A minibinder for a bacterial deaminase domain

The target is a bacterial CMP/dCMP-type deaminase domain-containing protein, with this sequence: MTDTDWDRRFLELADHIAGWSKDPSRGVGAVIVGPNKQILATGYNGLPRGVDDRPERLERPAKYDLIVHAEMNAVVHCARDGVSPVNATIYVTFMPCIRCSTVIIQSGITRVVTRPMRDGDEHWAESAEKSRRLLREAGVMLVERDDLA

The starting binder has 88 residues: GLSVEEAKDKVGKEIKKAYDEFQYNAPIQLLLPKLYRDLMRKGVDSKEDVQKVIRKAMEDMDREISDSDPDKASYREYLEKMLKIAKQ

Predicted structure:
């Protein structure tokens, strides 16, 4: 191992960002990093800006309609700030769903670093496999760091 | 020998290892995602196609990376290993 494990550092930063989420079931954090290790954007799952964060909106079924995923927020923050994510790596604390995977592909991000599915995540296993296949087909590298606790 | 899918998987793993090794080399960091995308592109359906992709990556290396770059020889070794995999 090199003394500088940037993937660990940025995935741990994404963990910290995940802690800002108000989602009672799962906070997810994302960090987009350029080729020279510059942080381009961060995001966590939550309601859109200016939308009241009432507790019932963070529960099913409203949650499915209103919550913006961490990956989506991070990519949109690039757009809002006028910063290109092309050739960037996105670090995300949970495997991207299929919809976020399509956004990652279209944004020009070339590499995703995340964690593999854990025990108790079987509900998401089919979605995760679809995302793995789509990212591979699009030529986006996927790294699942199972050595990070 | 390897199926084309096995060759792609093994070459893909070498690309990811190279990416980790050359984290501080900006030219290599731009070339490796291109190589990965070219490898996974529709129409790469034989080991001969995989070999062509890797040979193009060697041309890209020669064009884009200065001979004075201390990482060039090590990067070439990765590409040569990938080519050997694709010939299995």
């Amino acid at each position: 191992m090199t003394d500088t494990d940037w993937d660990r550092r940025f995935l741990e930063l994404a963990d910290h960002i995940a802690g800002w989420s108000k989602d009672p079931s799962r906070g997810v954090g994302a960090v987009i990093v350029g080729p020279n290790k510059q942080i381009l954007a961060t995001g966590y799952n939550g309601l859109p800006r200016g939308v009241d964060d009432r507790p019932e909106r963070l529960e099913r079924p409203a949650k499915y309609d209103l919550i913006v995923h961490a990956e989506m927020n991070a990519v949109v923050h690039c757009a809002r700030d006028g910063v290109s994510p092309v050739n960037a790596t996105i670090y995300v604390t949970f495997m991207p769903c299929i919809r976020c995977s399509t956004v990652i592909i279209q944004s020009g991000i070339t590499r995703v670093v995340t964690r593999p599915m854990r025990d108790g995540d079987e509900h998401w296993a089919e979605s995760a496999e679809k995302s793995r296949r789509l990212l591979r087909e699009a030529g986006v590298m996927l790294v699942e760091r199972d050595d990070l606790a | 020998g390897l199926s084309v899918e096995e060759a792609k998987d093994k070459v893909g793993k070498e690309i990811k290892k190279a990416y980790d090794e050359f984290q501080y080399n900006a030219p290599i960091q731009l070339l490796l995602p291109k190589l990965y995308r070219d490898l996974m592109r529709k129409g790469v359906d034989s080991k001969e196609d995989v070999q062509k992709v890797i040979r193009k990556a060697m041309e890209d290396m020669d064009r884009e990376i200065s001979d004075s770059d201390p990482d060039k020889a090590s990067y070439r070794e990765y590409l040569e290993k990938m080519l050997k995999i694709a010939k299995q």

On the target, the site takes in a strand bearing Met141, neighbouring Thr110 and Arg111, helical Trp6, Asp7 and Arg136, and loops around Pro35 and Asn87. The binder meets it with its first two helices and the loop between them.

Every structure and outcome here is a model's prediction, and experiments might tell a different story. Each variant is made from the incumbent, the best design so far, and is compared with it.

If we put alanine in place of the binder's Pro33, it is predicted to bind worse. This second-helix proline rests against the target's Thr110 and Met141, and without it no reliable pose emerges. Perhaps the ring supplies packing that this design needs. The starting design stays.

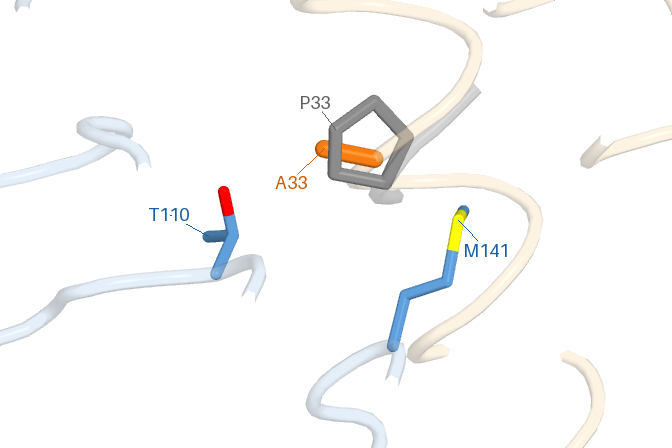
Alanine in place of Pro33, with the old side chain gray, the new one orange, and the target's Thr110 and Met141 blue. The close-ups each come from a single predicted structure, whose polar contacts are dashed; a bond that most other predictions lack is treated as absent in the text.

So, glutamate in place of Tyr24 versus the incumbent: the variant is predicted to bind tighter, and takes over. This loop position gives up its packing against the target's Trp6 but keeps the hydrogen bond. The binder's Gln23 now lies against that tryptophan, and its backbone bonds to the target's Lys37. Removing the bulky ring may let the loop settle closer.

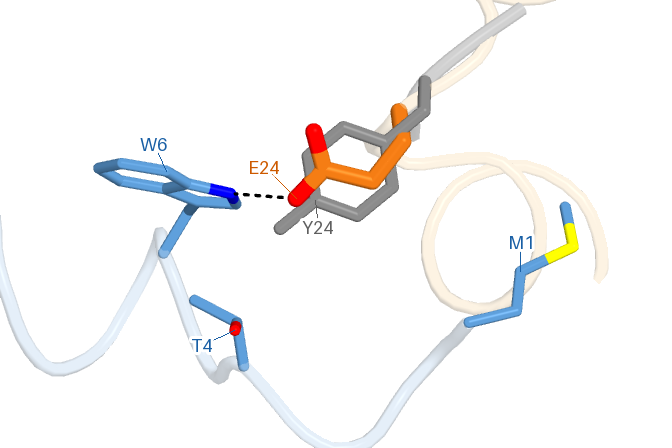
Glutamate in place of Tyr24, near the target's Thr4 and Trp6.

With the incumbent as the baseline, isoleucine in place of Leu30 leaves predicted affinity about level. This second-helix side chain adds the target's Pro35 to its contact with Asn87, and the binder's Tyr19 gains a hydrogen bond to target Thr89. These additions bring no clear benefit, so leucine stays.

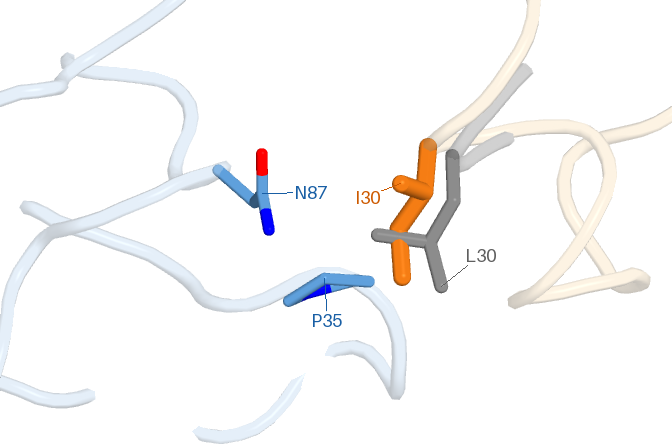
Isoleucine in place of Leu30, beside the target's Pro35 and Asn87.

Once alanine goes in place of Pro33, now alongside Glu24, the binder is expected to grip more tightly, and we keep the edit. Here proline packs only on the target's Thr110, which alanine also manages. The binder's Ala26 gains contact with target Pro35, while its Met40 replaces its Arg37 against target Gly139. The same edit hurt earlier, so its value evidently depends on the loop. With the ring apparently less needed, alanine's preference for helices may pay off.

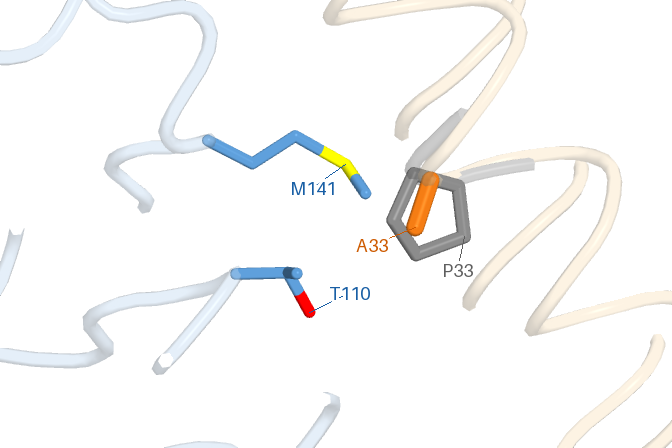
Alanine in place of Pro33, beside the target's Thr110 and Met141.

If we put tyrosine in place of Ile15, predicted binding is far worse. This first-helix isoleucine only grazes the target's Met141, yet the variant has no dependable pose. A large ring may crowd the interface or the binder's own fold.

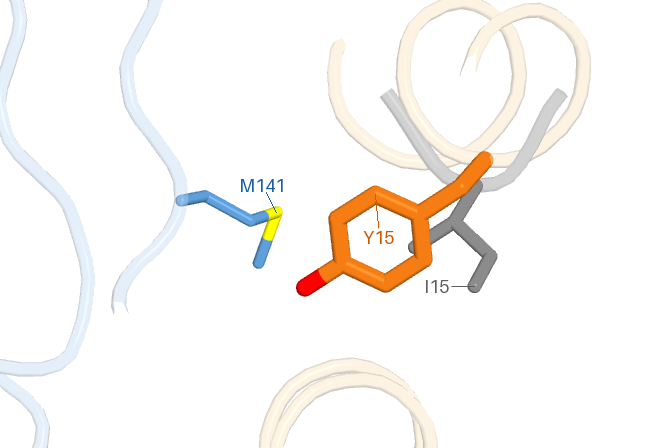
Tyrosine in place of Ile15, overlaid on the earlier pose near the target's Met141.

Now glutamate in place of Asp9, aspartate in place of Gln23 and isoleucine in place of Ala26, versus the incumbent: the variant is predicted to bind far more weakly. Glutamate keeps the charge but loses the salt bridge to the target's Arg136. Aspartate keeps the backbone bond to target Lys37, but both it and the binder's Glu24 let go of target Trp6. Isoleucine's added reach, from the target's Pro35 to Asn36, apparently cannot compensate.

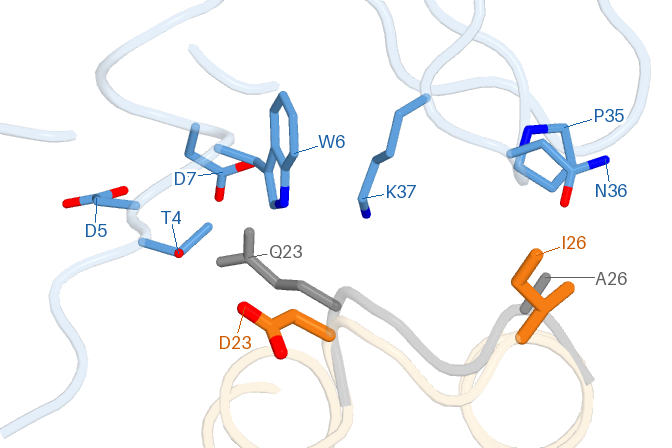
Aspartate in place of Gln23 and isoleucine in place of Ala26, near the target's Trp6, Pro35 and Asn36.

Against the same baseline, tyrosine in place of Ile15 with valine in place of Arg37 sharply lowers predicted affinity. The arginine only brushes the target's Thr110, Ala138 and Gly139, and the variant cannot be placed reliably. Tyrosine alone did as much, so we learn little about valine.

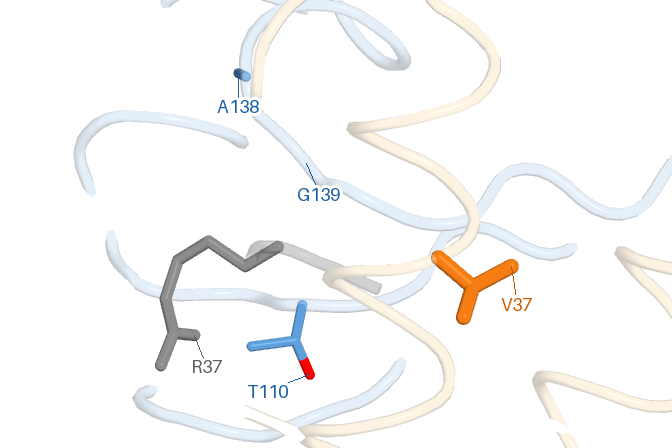
Valine in place of Arg37, overlaid on the earlier pose near the target's Thr110, Ala138 and Gly139.

Once we have glutamate in place of Tyr19, alanine in place of Glu21 and phenylalanine in place of Gln29, the modelled grip is far looser, with no convincing pose. The binder's Glu21 has no lasting contact, and its Gln29 skims the target's Pro35 and Lys37. Its Tyr19, however, lies against target Arg111 and Met141, so trading that ring for a charge is the likeliest cause.

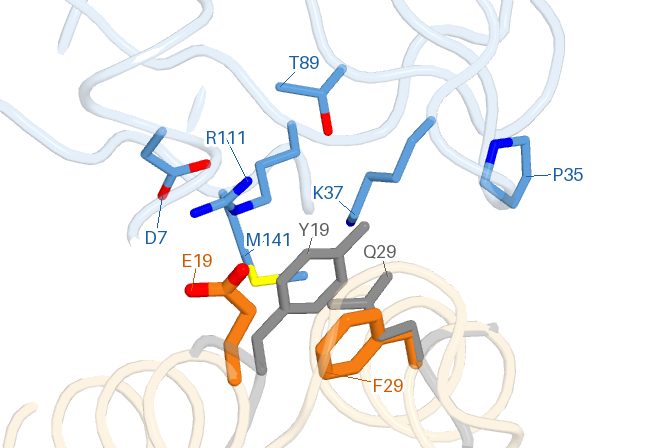
Glutamate in place of Tyr19 and phenylalanine in place of Gln29, overlaid on the earlier pose near the target's Pro35, Arg111 and Met141.

If we put aspartate in place of Glu24, leucine in place of Ala33 and asparagine in place of Met40, the binder is predicted to bind worse. Aspartate still bonds to the target's Trp6, leucine shifts from Thr110 to Arg111 and Met141, and asparagine bonds to Arg136 but leaves Gly139. The binder's Glu5 loses its salt bridge and its Ala26 loses target Pro35, suggesting that the helices sit differently.

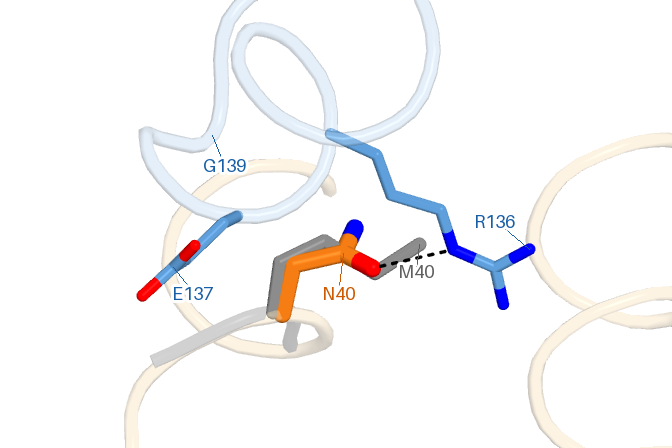
Asparagine in place of Met40, near the target's Arg136 and Gly139.

So, alanine in place of Lys13 and isoleucine in place of Asp20, versus the incumbent: the variant is predicted to bind tighter, and succeeds it. Position 13 makes no lasting contact either way. The aspartate pairs with the target's Arg111 but sits near its negatively charged Asp7, whereas isoleucine hardly meets either. Relieving that repulsion may be worth more than the salt bridge. The binder's Lys16 also gains packing on target Met141, and its Gln23 bonds to the backbone of target Thr4.

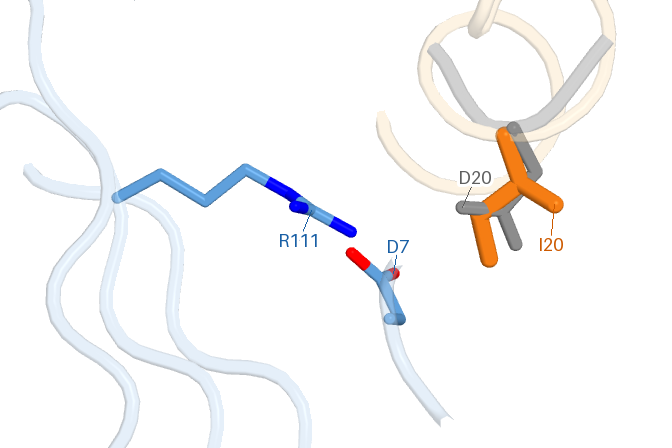
Isoleucine in place of Asp20, near the target's Asp7 and Arg111.

From this baseline, isoleucine in place of Lys8, serine in place of Asp9 and proline in place of Ile20 greatly lower predicted affinity, leaving no trustworthy pose. The lysine only grazes the target's Arg136, but the aspartate forms a salt bridge there that serine cannot. Proline may also distort the first helix.

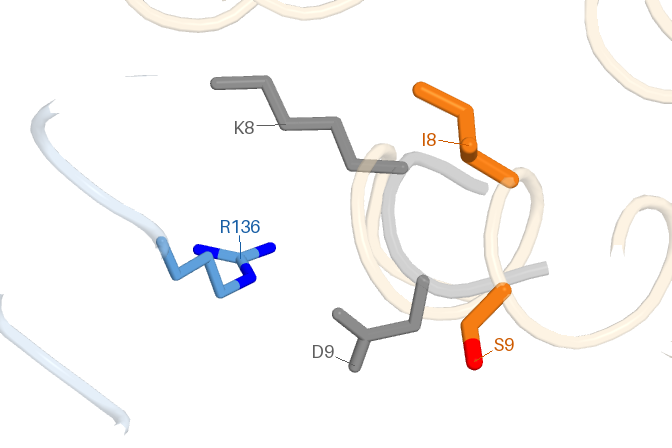
Isoleucine in place of Lys8 and serine in place of Asp9, overlaid on the earlier pose near the target's Arg136.

Once we have glutamine in place of Glu5, arginine in place of Gln23 and leucine in place of Tyr36, the expected grip is far looser and the pose uncertain. These edits remove a charge paired with the target's Arg136, alter the loop against its Thr4, Trp6 and Lys37, and take a ring off its Gly139, Val140 and Met141. Any could matter.

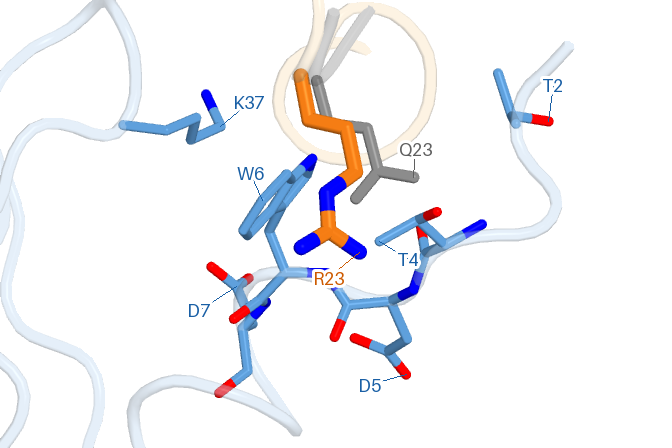
Arginine in place of Gln23, overlaid on the earlier pose near the target's Thr4, Trp6 and Lys37.

If we put glutamine in place of Lys8, alanine in place of Ile15 and valine in place of Leu30, predicted binding is better, and all three carry forward. The first two still graze the target's Arg136 and Met141 respectively, and valine keeps leucine's packing on its Pro35 and Asn87. The binder's Glu5 even loses its salt bridge, so the contacts do not explain the gain.

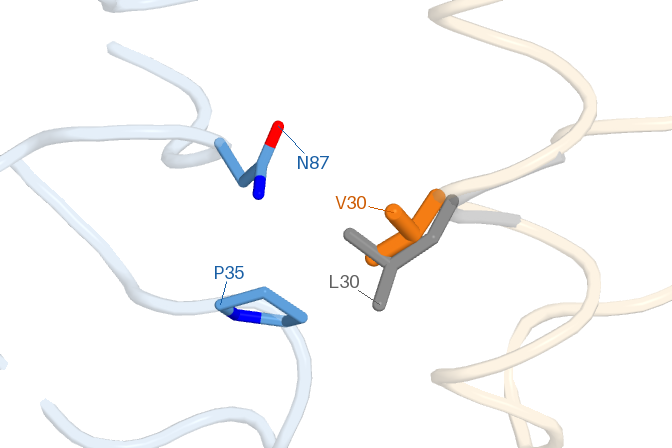
Valine in place of Leu30, beside the target's Pro35 and Asn87.

Now leucine in place of Tyr36, alone, versus the incumbent: the variant is predicted to bind far more weakly, without a settled pose. This second-helix tyrosine spreads across the target's Gly139, Val140 and Met141. Leucine is hydrophobic, but probably cannot replace that broad, flat face.

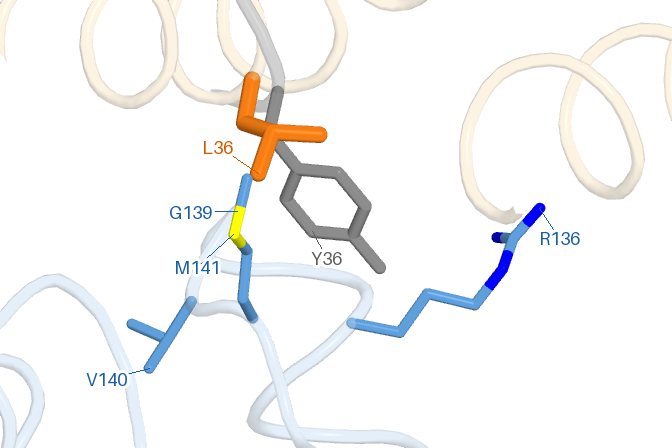
Leucine in place of Tyr36, overlaid on the earlier pose near the target's Gly139, Val140 and Met141.

Relative to the incumbent, glutamate in place of Gln8, isoleucine in place of Ala26 and glutamate in place of Tyr36 steeply lower predicted affinity. Again the pose is unreliable. Position 8 is peripheral, and isoleucine adds bulk by the target's Pro35, but losing the tyrosine for a charge on a largely nonpolar patch could suffice.

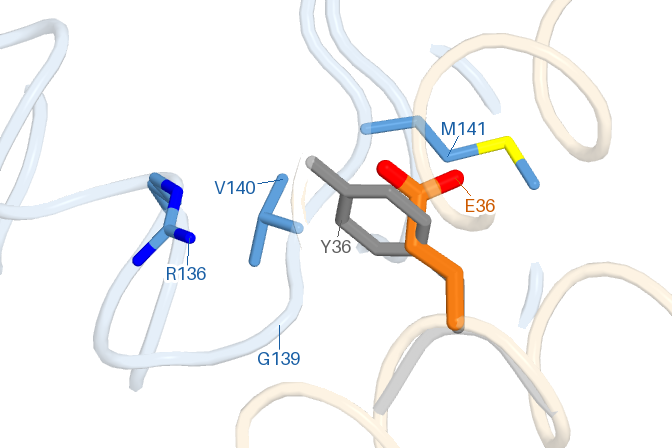
Glutamate in place of Tyr36, overlaid on the earlier pose near the target's Gly139, Val140 and Met141.

Once we have lysine in place of Gln23, phenylalanine in place of Ala26 and alanine in place of Arg37, the modelled grip is far looser, with no clear placement. The arginine's contacts are light. Lysine may upset the loop's fit near the target's Trp6 and Lys37, and phenylalanine may crowd its Pro35.

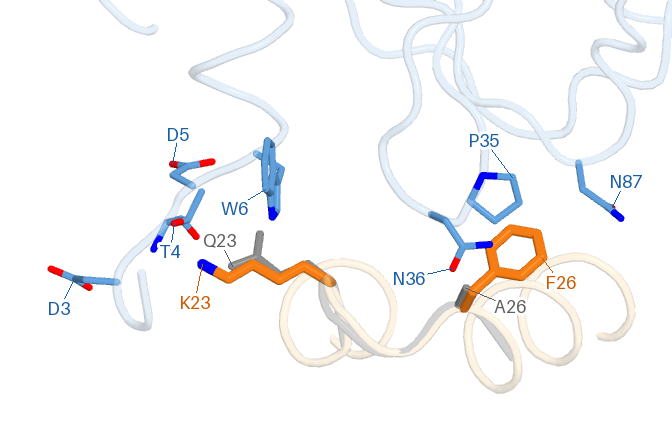
Lysine in place of Gln23 and phenylalanine in place of Ala26, overlaid on the earlier pose near the target's Trp6 and Pro35.

If we put isoleucine in place of Glu24 and phenylalanine in place of Tyr36, predicted binding is far worse, and no firm pose appears. Isoleucine's side chain cannot hydrogen-bond to the target's Trp6, while phenylalanine keeps the ring but drops the hydroxyl. We cannot separate those effects.

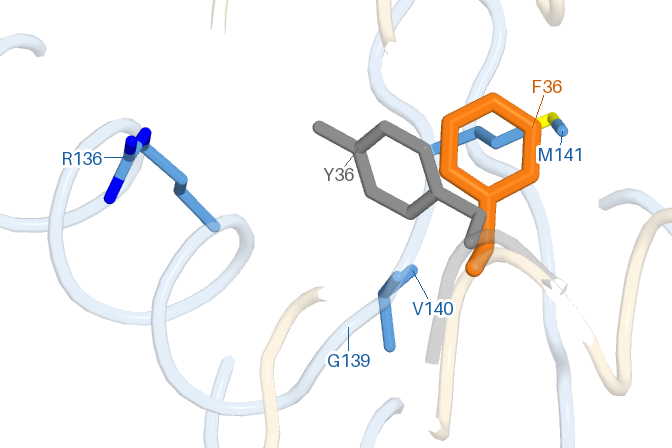
Phenylalanine in place of Tyr36, overlaid on the earlier pose near the target's Gly139, Val140 and Met141.

So, lysine in place of Gln8, aspartate in place of Ile20 and leucine in place of Val30, versus the incumbent: the variant is predicted to bind more weakly. Lysine and leucine make much the same contacts as the residues they replace. Aspartate again faces the target's Asp7, now without pairing with Arg111, which supports the repulsion idea. The binder's Glu5 regains its salt bridge, but its Gln23 lets go of target Thr4 and its Ala33 of target Thr110.

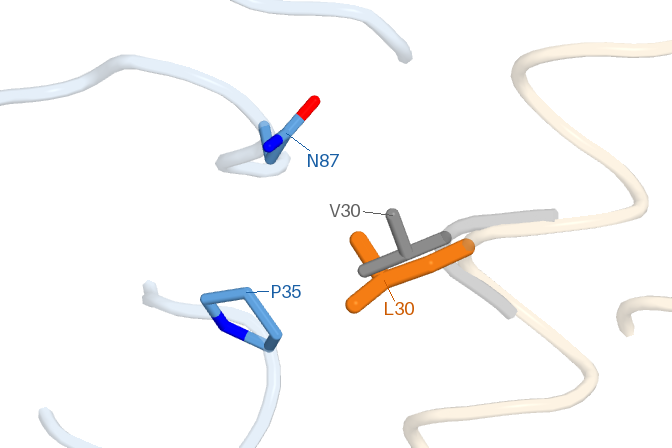
Leucine in place of Val30, beside the target's Pro35 and Asn87.

The best design therefore carries Gln8, Ala13, Ala15, Ile20, Glu24, Val30 and Ala33. It has a confidently modelled interface and is predicted to bind far better than the start: GLSVEEAQDKVGAEAKKAYIEFQENAPIQVLLAKLYRDLMRKGVDSKEDVQKVIRKAMEDMDREISDSDPDKASYREYLEKMLKIAKQ

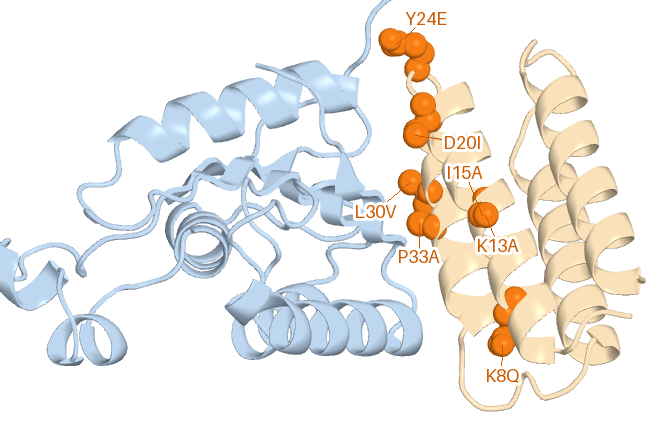
The final complex, target pale blue and binder pale orange, with side chains that differ from the start as orange spheres.

What does this target want? The predictions favor a broad ring, the binder's Tyr36, over the target's Gly139 to Met141, with the binder's Tyr19 and Lys16 also against Met141. They favor a short acid at binder position 9 for target Arg136, with the binder's Met40 packed nearby. Around target Trp6 they favor the polar loop pair Gln23 and Glu24, and toward target Pro35, Asn87 and Thr110, compact side chains at binder positions 26, 30 and 33, the last being alanine once Glu24 is present.

They disfavor leucine at binder position 36 and tyrosine at 15. Less certainly, since these edits came in groups, they argue against a negative charge at 20 facing target Asp7, charged residues at 23, and bulk at 26.